Mutating a minibinder against an ASCH domain-containing protein

The target was an ASCH domain-containing protein from a Chloroflexota bacterium.

Target sequence: MTSVTEGSMEKLVLAITAEHADALLDGTRAADHRTSPPAHLPAKAYLAVVGTGTVVGECVLGERSGRTKAGWTLPVTKARRYKRPRPVADFGLQKIPRSFRYV

Starting binder sequence: MSEKEKAKAFDKELKELVKEVKKIKGESLESKEKRFKILKKFAKLYRSSGLPYSALEERIDIFALALMEKGFYFDESELNQ

Predicted complex (target, then binder):
Amino acid sequence: MTSVTEGSMEKLVLAITAEHADALLDGTRAADHRTSPPAHLPAKAYLAVVGTGTVVGECVLGERSGRTKAGWTLPVTKARRYKRPRPVADFGLQKIPRSFRYV
Amino acid sequence: MSEKEKAKAFDKELKELVKEVKKIKGESLESKEKRFKILKKFAKLYRSSGLPYSALEERIDIFALALMEKGFYFDESELNQ
Repeated sequence: MTSVTEGSMEKLVLAITAEHADALLDGTRAADHRTSPPAHLPAKAYLAVVGTGTVVGECVLGERSGRTKAGWTLPVTKARRYKRPRPVADFGLQKIPRSFRYV
Repeated sequence: MSEKEKAKAFDKELKELVKEVKKIKGESLESKEKRFKILKKFAKLYRSSGLPYSALEERIDIFALALMEKGFYFDESELNQ
């Protein structure tokens, strides 16, 4: 059985709109919706803003908490905004993924 | 049909699907369900295209971007279901 803690969590880059990223980072939202959830949760998620090529912060993406007709609801905790946006290349990717990518 | 003709036909359908995506407003469950239905239409178009993946990859990106701008994200695996 694999124990998962913040130090041992798998890490992924999560594609997200600027609006949704801001909502998670300022605490007005605590969940994310995906049609296909990541297979290995909880995970550290780097918030890559669509259209910018940059990562603006990070959070912890939790186990599936809800099912909808269009996908799954994933709880978000420990959201933290970076002082400066970082290019997605710092995380080993050439471009923002369509949904997410483990790194 | 030649690959060029197949791509032109694909792009015509793709433009219509992007227009449909752009008409959907908000982030209600109903709006998400409508976007998911359009994703399923795109998936059928993708599977029936007769185009090589090298031609489809950029077209998938175009469609994906239209949805991502609406806060709706899918993995490529959704296209084969």

All structures and binding effects described here were computed, and none was measured.

The first candidate carried E78S in the binder's fourth helix, where the glutamate had rested against target T35 and hydrogen-bonded to S36. The mutation was predicted to be neutral. Serine kept the hydrogen bond, while binder F74 picked up a contact with T35, perhaps making up for the shorter side chain. The starting sequence remained the best design so far, and each candidate was built on it until one improved on it.

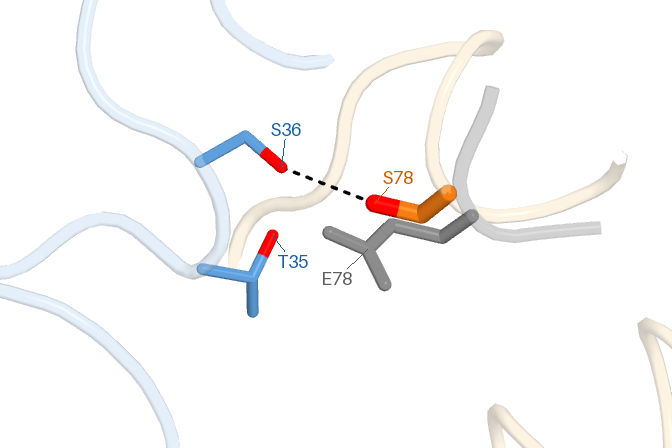
E78S beside target T35 and S36, with the old side chain in gray, the new one in orange and target residues in blue. These views use one predicted model apiece and draw its polar contacts as dashes; a bond that most other predictions lack is treated as absent in the text.

K32I and Y53F were tried together. In the binder's second helix, K32 had lain against target H33, and in the third, Y53 had grazed target R98. Computed binding went down. I32 only brushed target H33 and A70, F53 made no lasting contact, and binder I60 lost its contact with R98. Branched isoleucine may have lacked the reach of lysine, although either mutation could have been responsible.

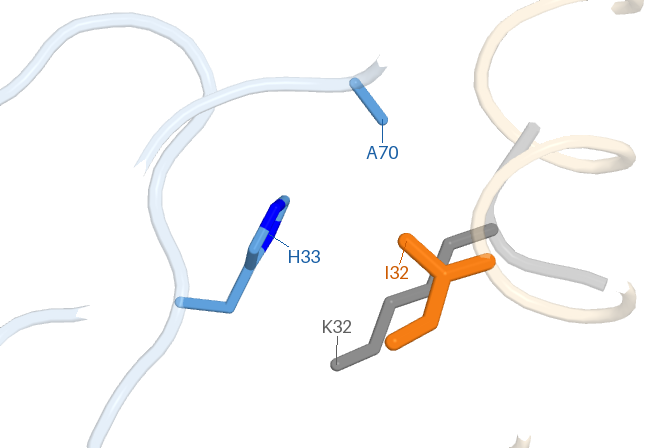
K32I with target H33 and A70.

E33A shortened a second-helix glutamate that had leaned on target K69. The predicted effect was negative. Alanine still touched K69, so the contacts did not explain the loss, though removing a negative charge near a lysine may have contributed.

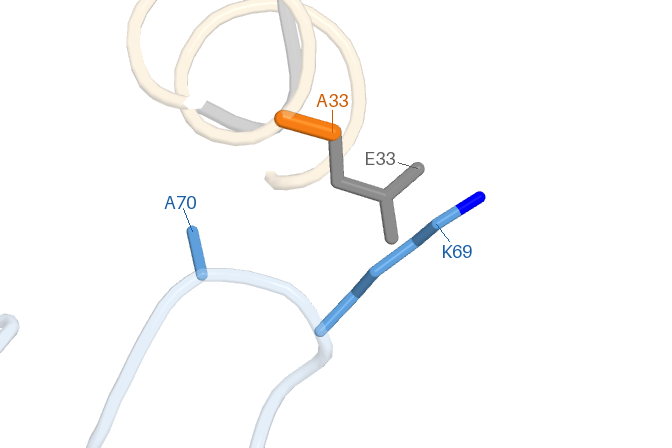
E33A with target K69 and A70.

G71H added a side chain in the loop after the binder's third helix, where glycine had made only glancing contact with target T17 and H20. The result was a predicted loss. The histidine settled against H20, and despite some new contacts elsewhere, binder E27 lost its packing and hydrogen bond with that residue. The added ring may have displaced a more useful partner.

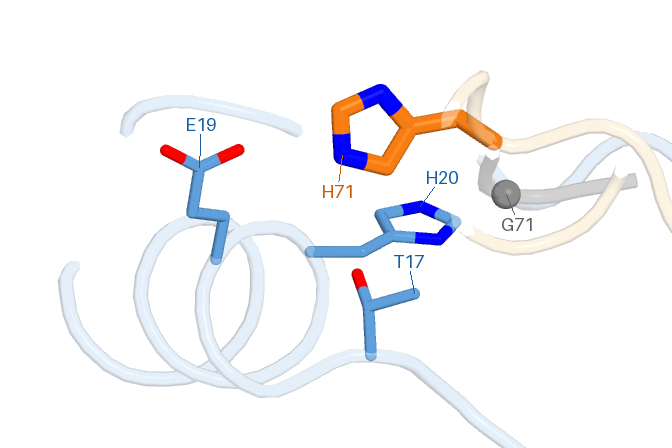
G71H near target T17, E19 and H20.

The next candidate combined D61N and F72Y. D61, in the third helix, had formed salt bridges with target K95 and R98, while F72 in the loop had rested on target T35. By the model, this candidate was far less likely to bind, and it could not be placed reliably on the target. Losing the charge that paired with both basic residues was a plausible cause, but the new tyrosine hydroxyl could not be excluded.

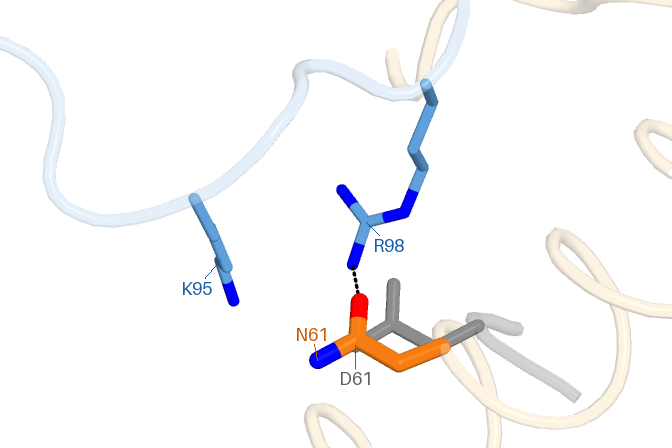
D61N with target K95 and R98.

F36D replaced a second-helix phenylalanine that had covered target T35 and A70. It was predicted to be strongly deleterious, and no dependable complex emerged. Aspartate is small and costly to remove from water, so it probably could not stand in for a broad nonpolar ring lying over the target's methyl groups.

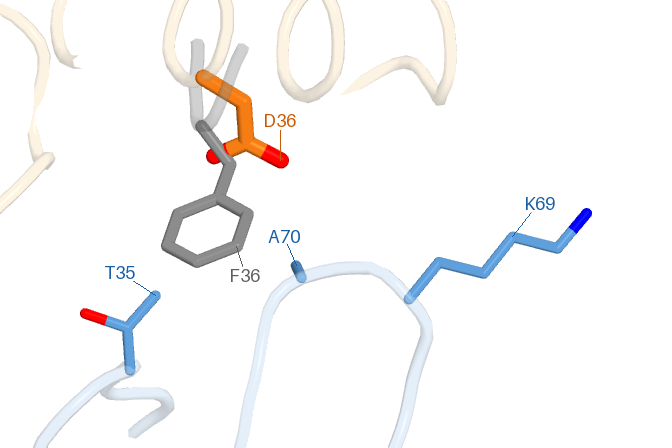
F36D with target T35, K69 and A70.

Y73T altered a loop tyrosine that had nestled among target A15, I16, R34 and S99. It had also hydrogen-bonded to target H20 and the backbone of T17, and through its own backbone to T35. Computed binding fell sharply, leaving the binder's position uncertain. Threonine retains a hydroxyl but was probably much too short to fill this site or reach the same partners.

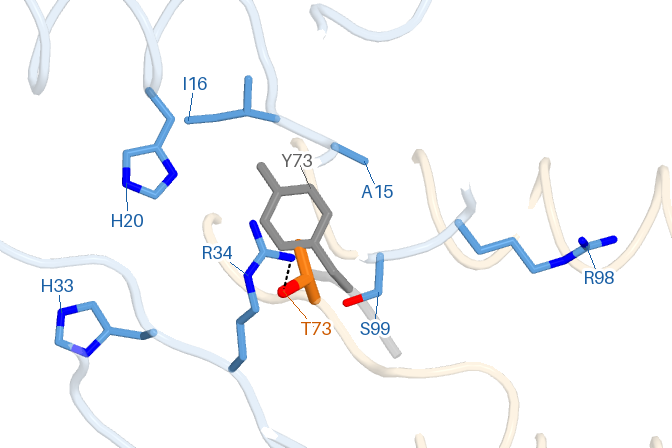
Y73T among target A15, I16, H20, H33, R34, R98 and S99.

E57I and D61E both lay in the third helix, where E57 had skimmed target R98 and D61 had bridged K95 and R98. Together they gave a predicted loss. E61 kept both salt bridges and I57 still skimmed R98, so the contacts offered no clear explanation. The longer acid may have fitted less comfortably, or the charge at position 57 may have been missed.

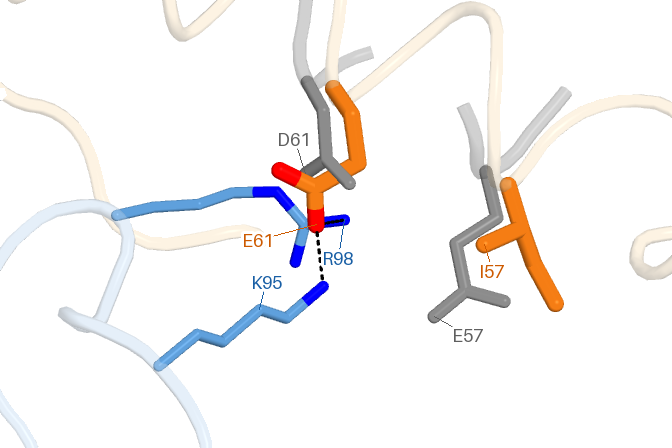
D61E and E57I with target K95 and R98.

D61Q changed that same bridging aspartate on its own. The mutation was predicted to be deleterious. Glutamine made a hydrogen bond to target R98 in place of the salt bridges, and binder E57 paired with target K95. A neutral amide apparently could not replace a carboxylate at this positive patch, even with help from a neighboring acid.

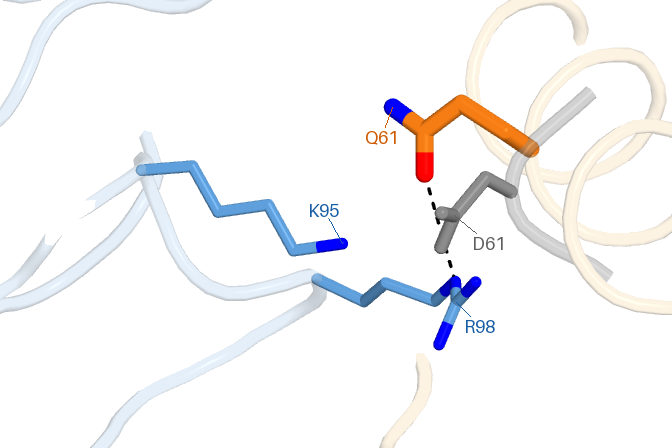
D61Q with target K95 and R98.

E27D was paired with E33V. From a binder loop, E27 had touched and hydrogen-bonded to target H20 and formed a salt bridge with R29, while sitting near the like charge of E19. Binder E33 had rested on target K69. The predicted effect was strongly negative, with no trustworthy bound arrangement. Aspartate may have fallen short of its partners, and valine tends to destabilize helices, but their effects were not separated.

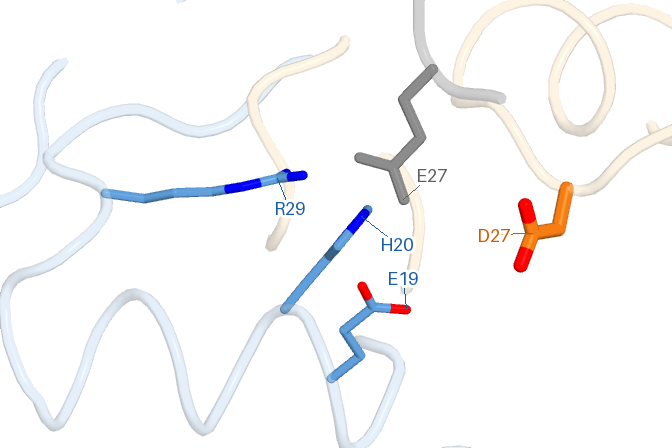
E27D laid onto the earlier design's pose, with target E19, H20 and R29.

In another candidate, F36H changed the ring over target T35 and A70, and E69K reversed a third-helix charge that had lightly touched target T17. Computed binding went down. H36 only grazed target T35 and K69, and the binder's new lysine only grazed target T17 and V50. As with F36D, a more polar residue seemed to pack poorly at position 36, although the charge reversal may have shared the blame.

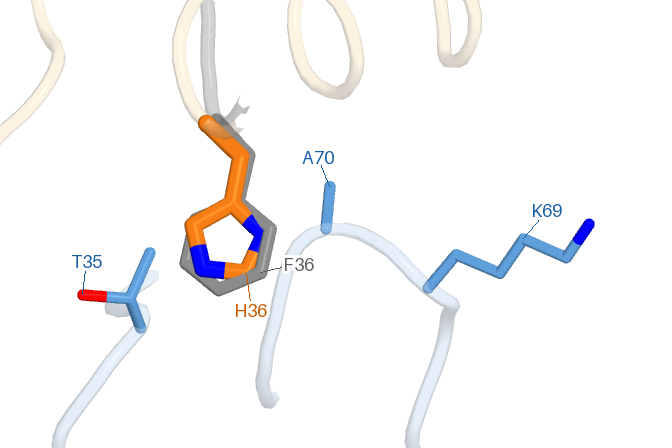
F36H with target T35, K69 and A70.

E76D shortened a fourth-helix acid that had formed a salt bridge with target R98. This brought a predicted gain. Aspartate kept the bridge, binder Y53 gained a hydrogen bond to R98, binder E57 paired with target K95, and binder Y73 added a backbone-to-backbone hydrogen bond with target T35. The shorter link may have seated the binder more snugly. This candidate became the best design so far, and E76D was carried forward.

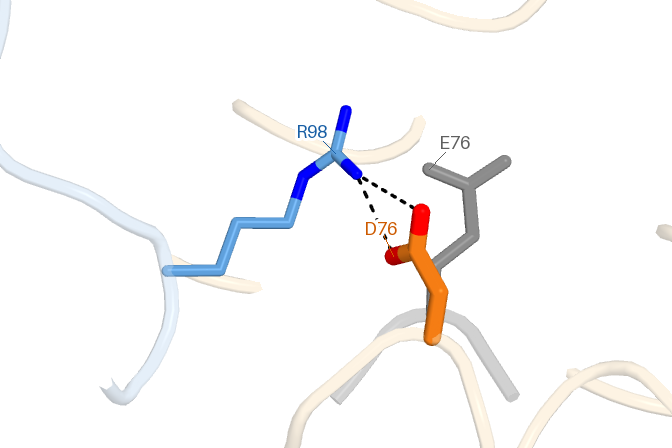
E76D with target R98.

On that background, E27Y and Y73S were introduced together. E27 had been hydrogen-bonded to target H20, close to E19, and Y73 had filled the site lined by target A15, I16, R34 and S99. A large predicted loss followed, and the model found no convincing placement. Serine probably left the tyrosine's site unfilled, in keeping with Y73T, though the bulky new residue at position 27 may also have mattered.

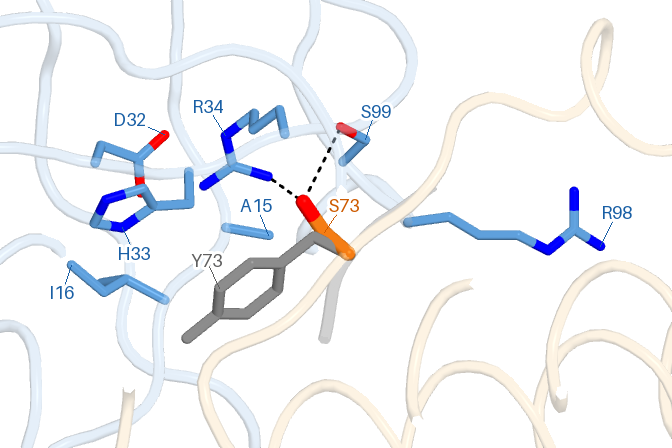
Y73S among target A15, I16, D32, H33, R34, R98 and S99.

K34I changed a second-helix lysine that had no persistent contact with the target. The candidate was much less likely to bind, by the model. Isoleucine made no lasting contact either, but binder E27 lost its hold on target H20. Direct contacts did not explain the result, and the mutation may have acted by shifting the helix and the loop before it.

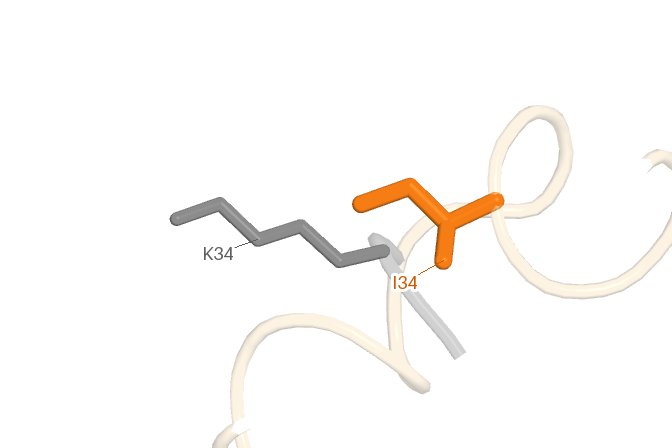
K34I, with no target residue close enough to be drawn.

D75R and E78L came next. D75, in the loop before the fourth helix, had only brushed target T35, S36, S99 and F100, while E78 had touched T35 and hydrogen-bonded to S36. The pair was predicted to be beneficial. R75 lay against target S36 and F100, whereas L78 made only faint contact with T35 and S36. Binder F72 now reached target A70 and binder D76 pressed against target R98, although the hydrogen bonds from Y53 to R98 and from Y73 to H20 and the T35 backbone were lost. Arginine's long chain and flat charged end suit an aromatic neighbor, and leucine favors a helix, so either could have helped. Both joined E76D in the best design so far, the basis for subsequent candidates.

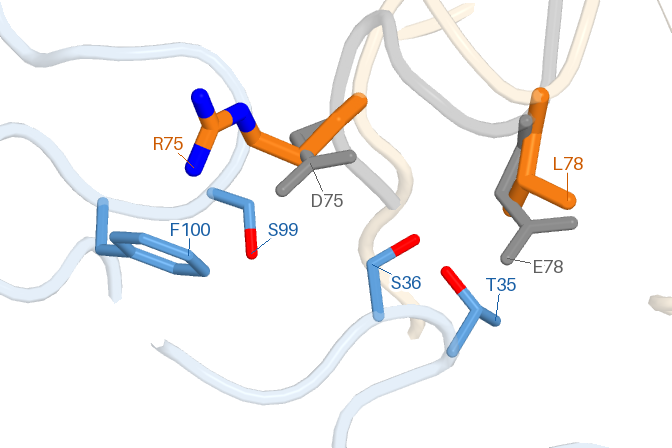
D75R and E78L with target T35, S36, S99 and F100.

G71L replaced the loop glycine that had skimmed target T17 and H20. Computed binding dropped steeply, and the complex could not be modelled with confidence. Since histidine had also fared poorly here, the loop probably needed either the small size of glycine or the backbone angles that it readily adopts.

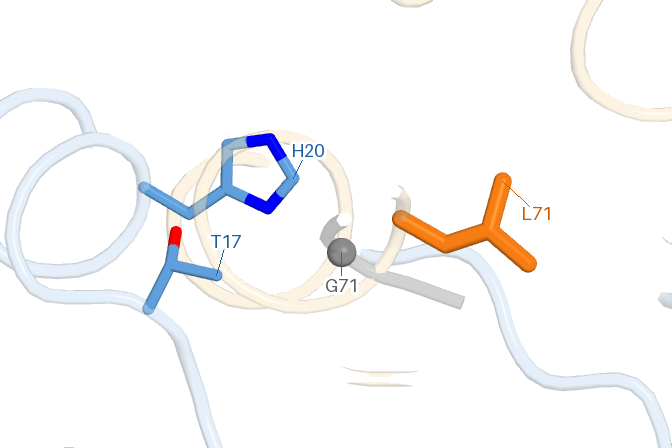
G71L laid onto the earlier design's pose, with target T17 and H20.

E69M and L78A changed two residues at the margin of the interface, E69 having grazed target T17 and L78 target T35 and S36. Their predicted effect was negative. Methionine reached target V50, but alanine had no stable contact, and binder F36, F72 and D76 lost their packing against target T35, A70 and R98, respectively. The new nonpolar contact apparently did not offset this loosening, which could not be assigned to either mutation alone.

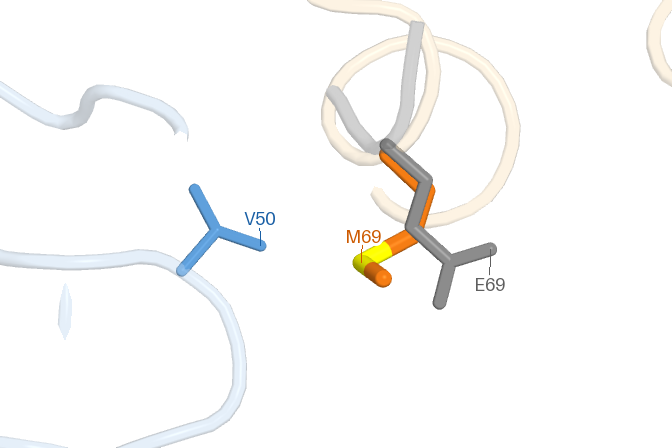
E69M with target V50.

L78K put a positive charge where leucine had lightly touched target T35 and S36. It was predicted to be highly deleterious, and no reliable bound structure was obtained. Such faint contacts did not account for so large a loss. Lysine may have repelled the binder's nearby R75 or otherwise unsettled the fourth helix.

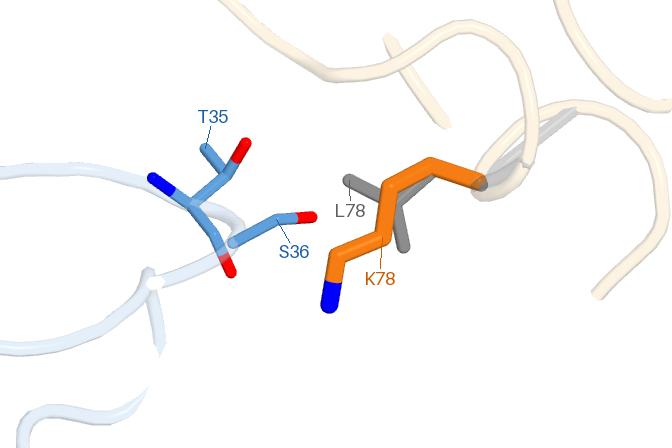
L78K laid onto the earlier design's pose, with target T35 and S36.

F36Y and Y73L changed two aromatic residues at once. F36 had covered target T35 and A70, while Y73 had sat among target A15, I16, R34 and S99 and hydrogen-bonded to the T17 backbone. The predicted loss was large, with the binder's placement left unresolved. Leucine lacks both the flat ring and the hydroxyl of tyrosine, a likely cause given the other replacements at position 73, but the added hydroxyl at position 36 may have hurt as well.

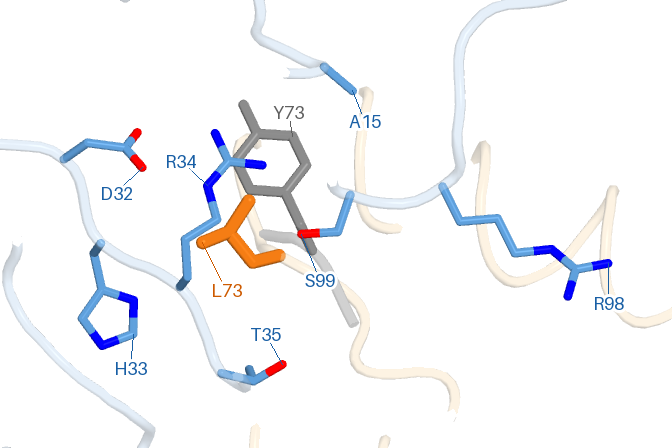
Y73L laid onto the earlier design's pose, with target A15, D32, H33, R34, T35, R98 and S99.

The best design overall carried D75R, E76D and E78L. It showed a large predicted gain over the starting binder, and its interface was modelled with confidence.

Final binder sequence: MSEKEKAKAFDKELKELVKEVKKIKGESLESKEKRFKILKKFAKLYRSSGLPYSALEERIDIFALALMEKGFYFRDSLLNQ

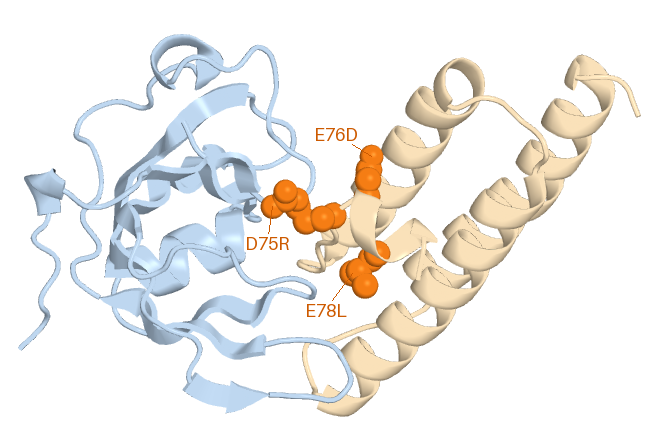
The final complex, with the target in pale blue, the binder in pale orange and the side chains that differ from the start as orange spheres.

The predictions favored a binder that combined aromatic anchors with well-placed acids. Tyrosine at binder position 73 filled the site formed by target A15, I16, R34 and S99 and hydrogen-bonded to the T17 backbone. Phenylalanines at 36 and 72 covered target T35 and A70. The target's basic patch was best met by aspartates, with binder D61 bridging K95 and R98 and binder D76 pairing with R98, while the nonpolar I60, A64 and M68 lay along that same arginine. At position 76, aspartate was preferred to glutamate even though both formed the salt bridge.

Around these anchors, the predictions favored keeping binder E27 beside target H20 and R29, K32 against target H33, and E33 against target K69. Arginine at 75, reaching target S36 and F100, was favored together with leucine at 78, though only as a tested pair. The changes to avoid, by the model, were a smaller residue at 73, a polar one at 36, a neutral amide at 61, a bulky replacement for glycine at 71 and lysine at 78. Isoleucine at 34 was also strongly disfavored, although that position had no lasting contact with the target.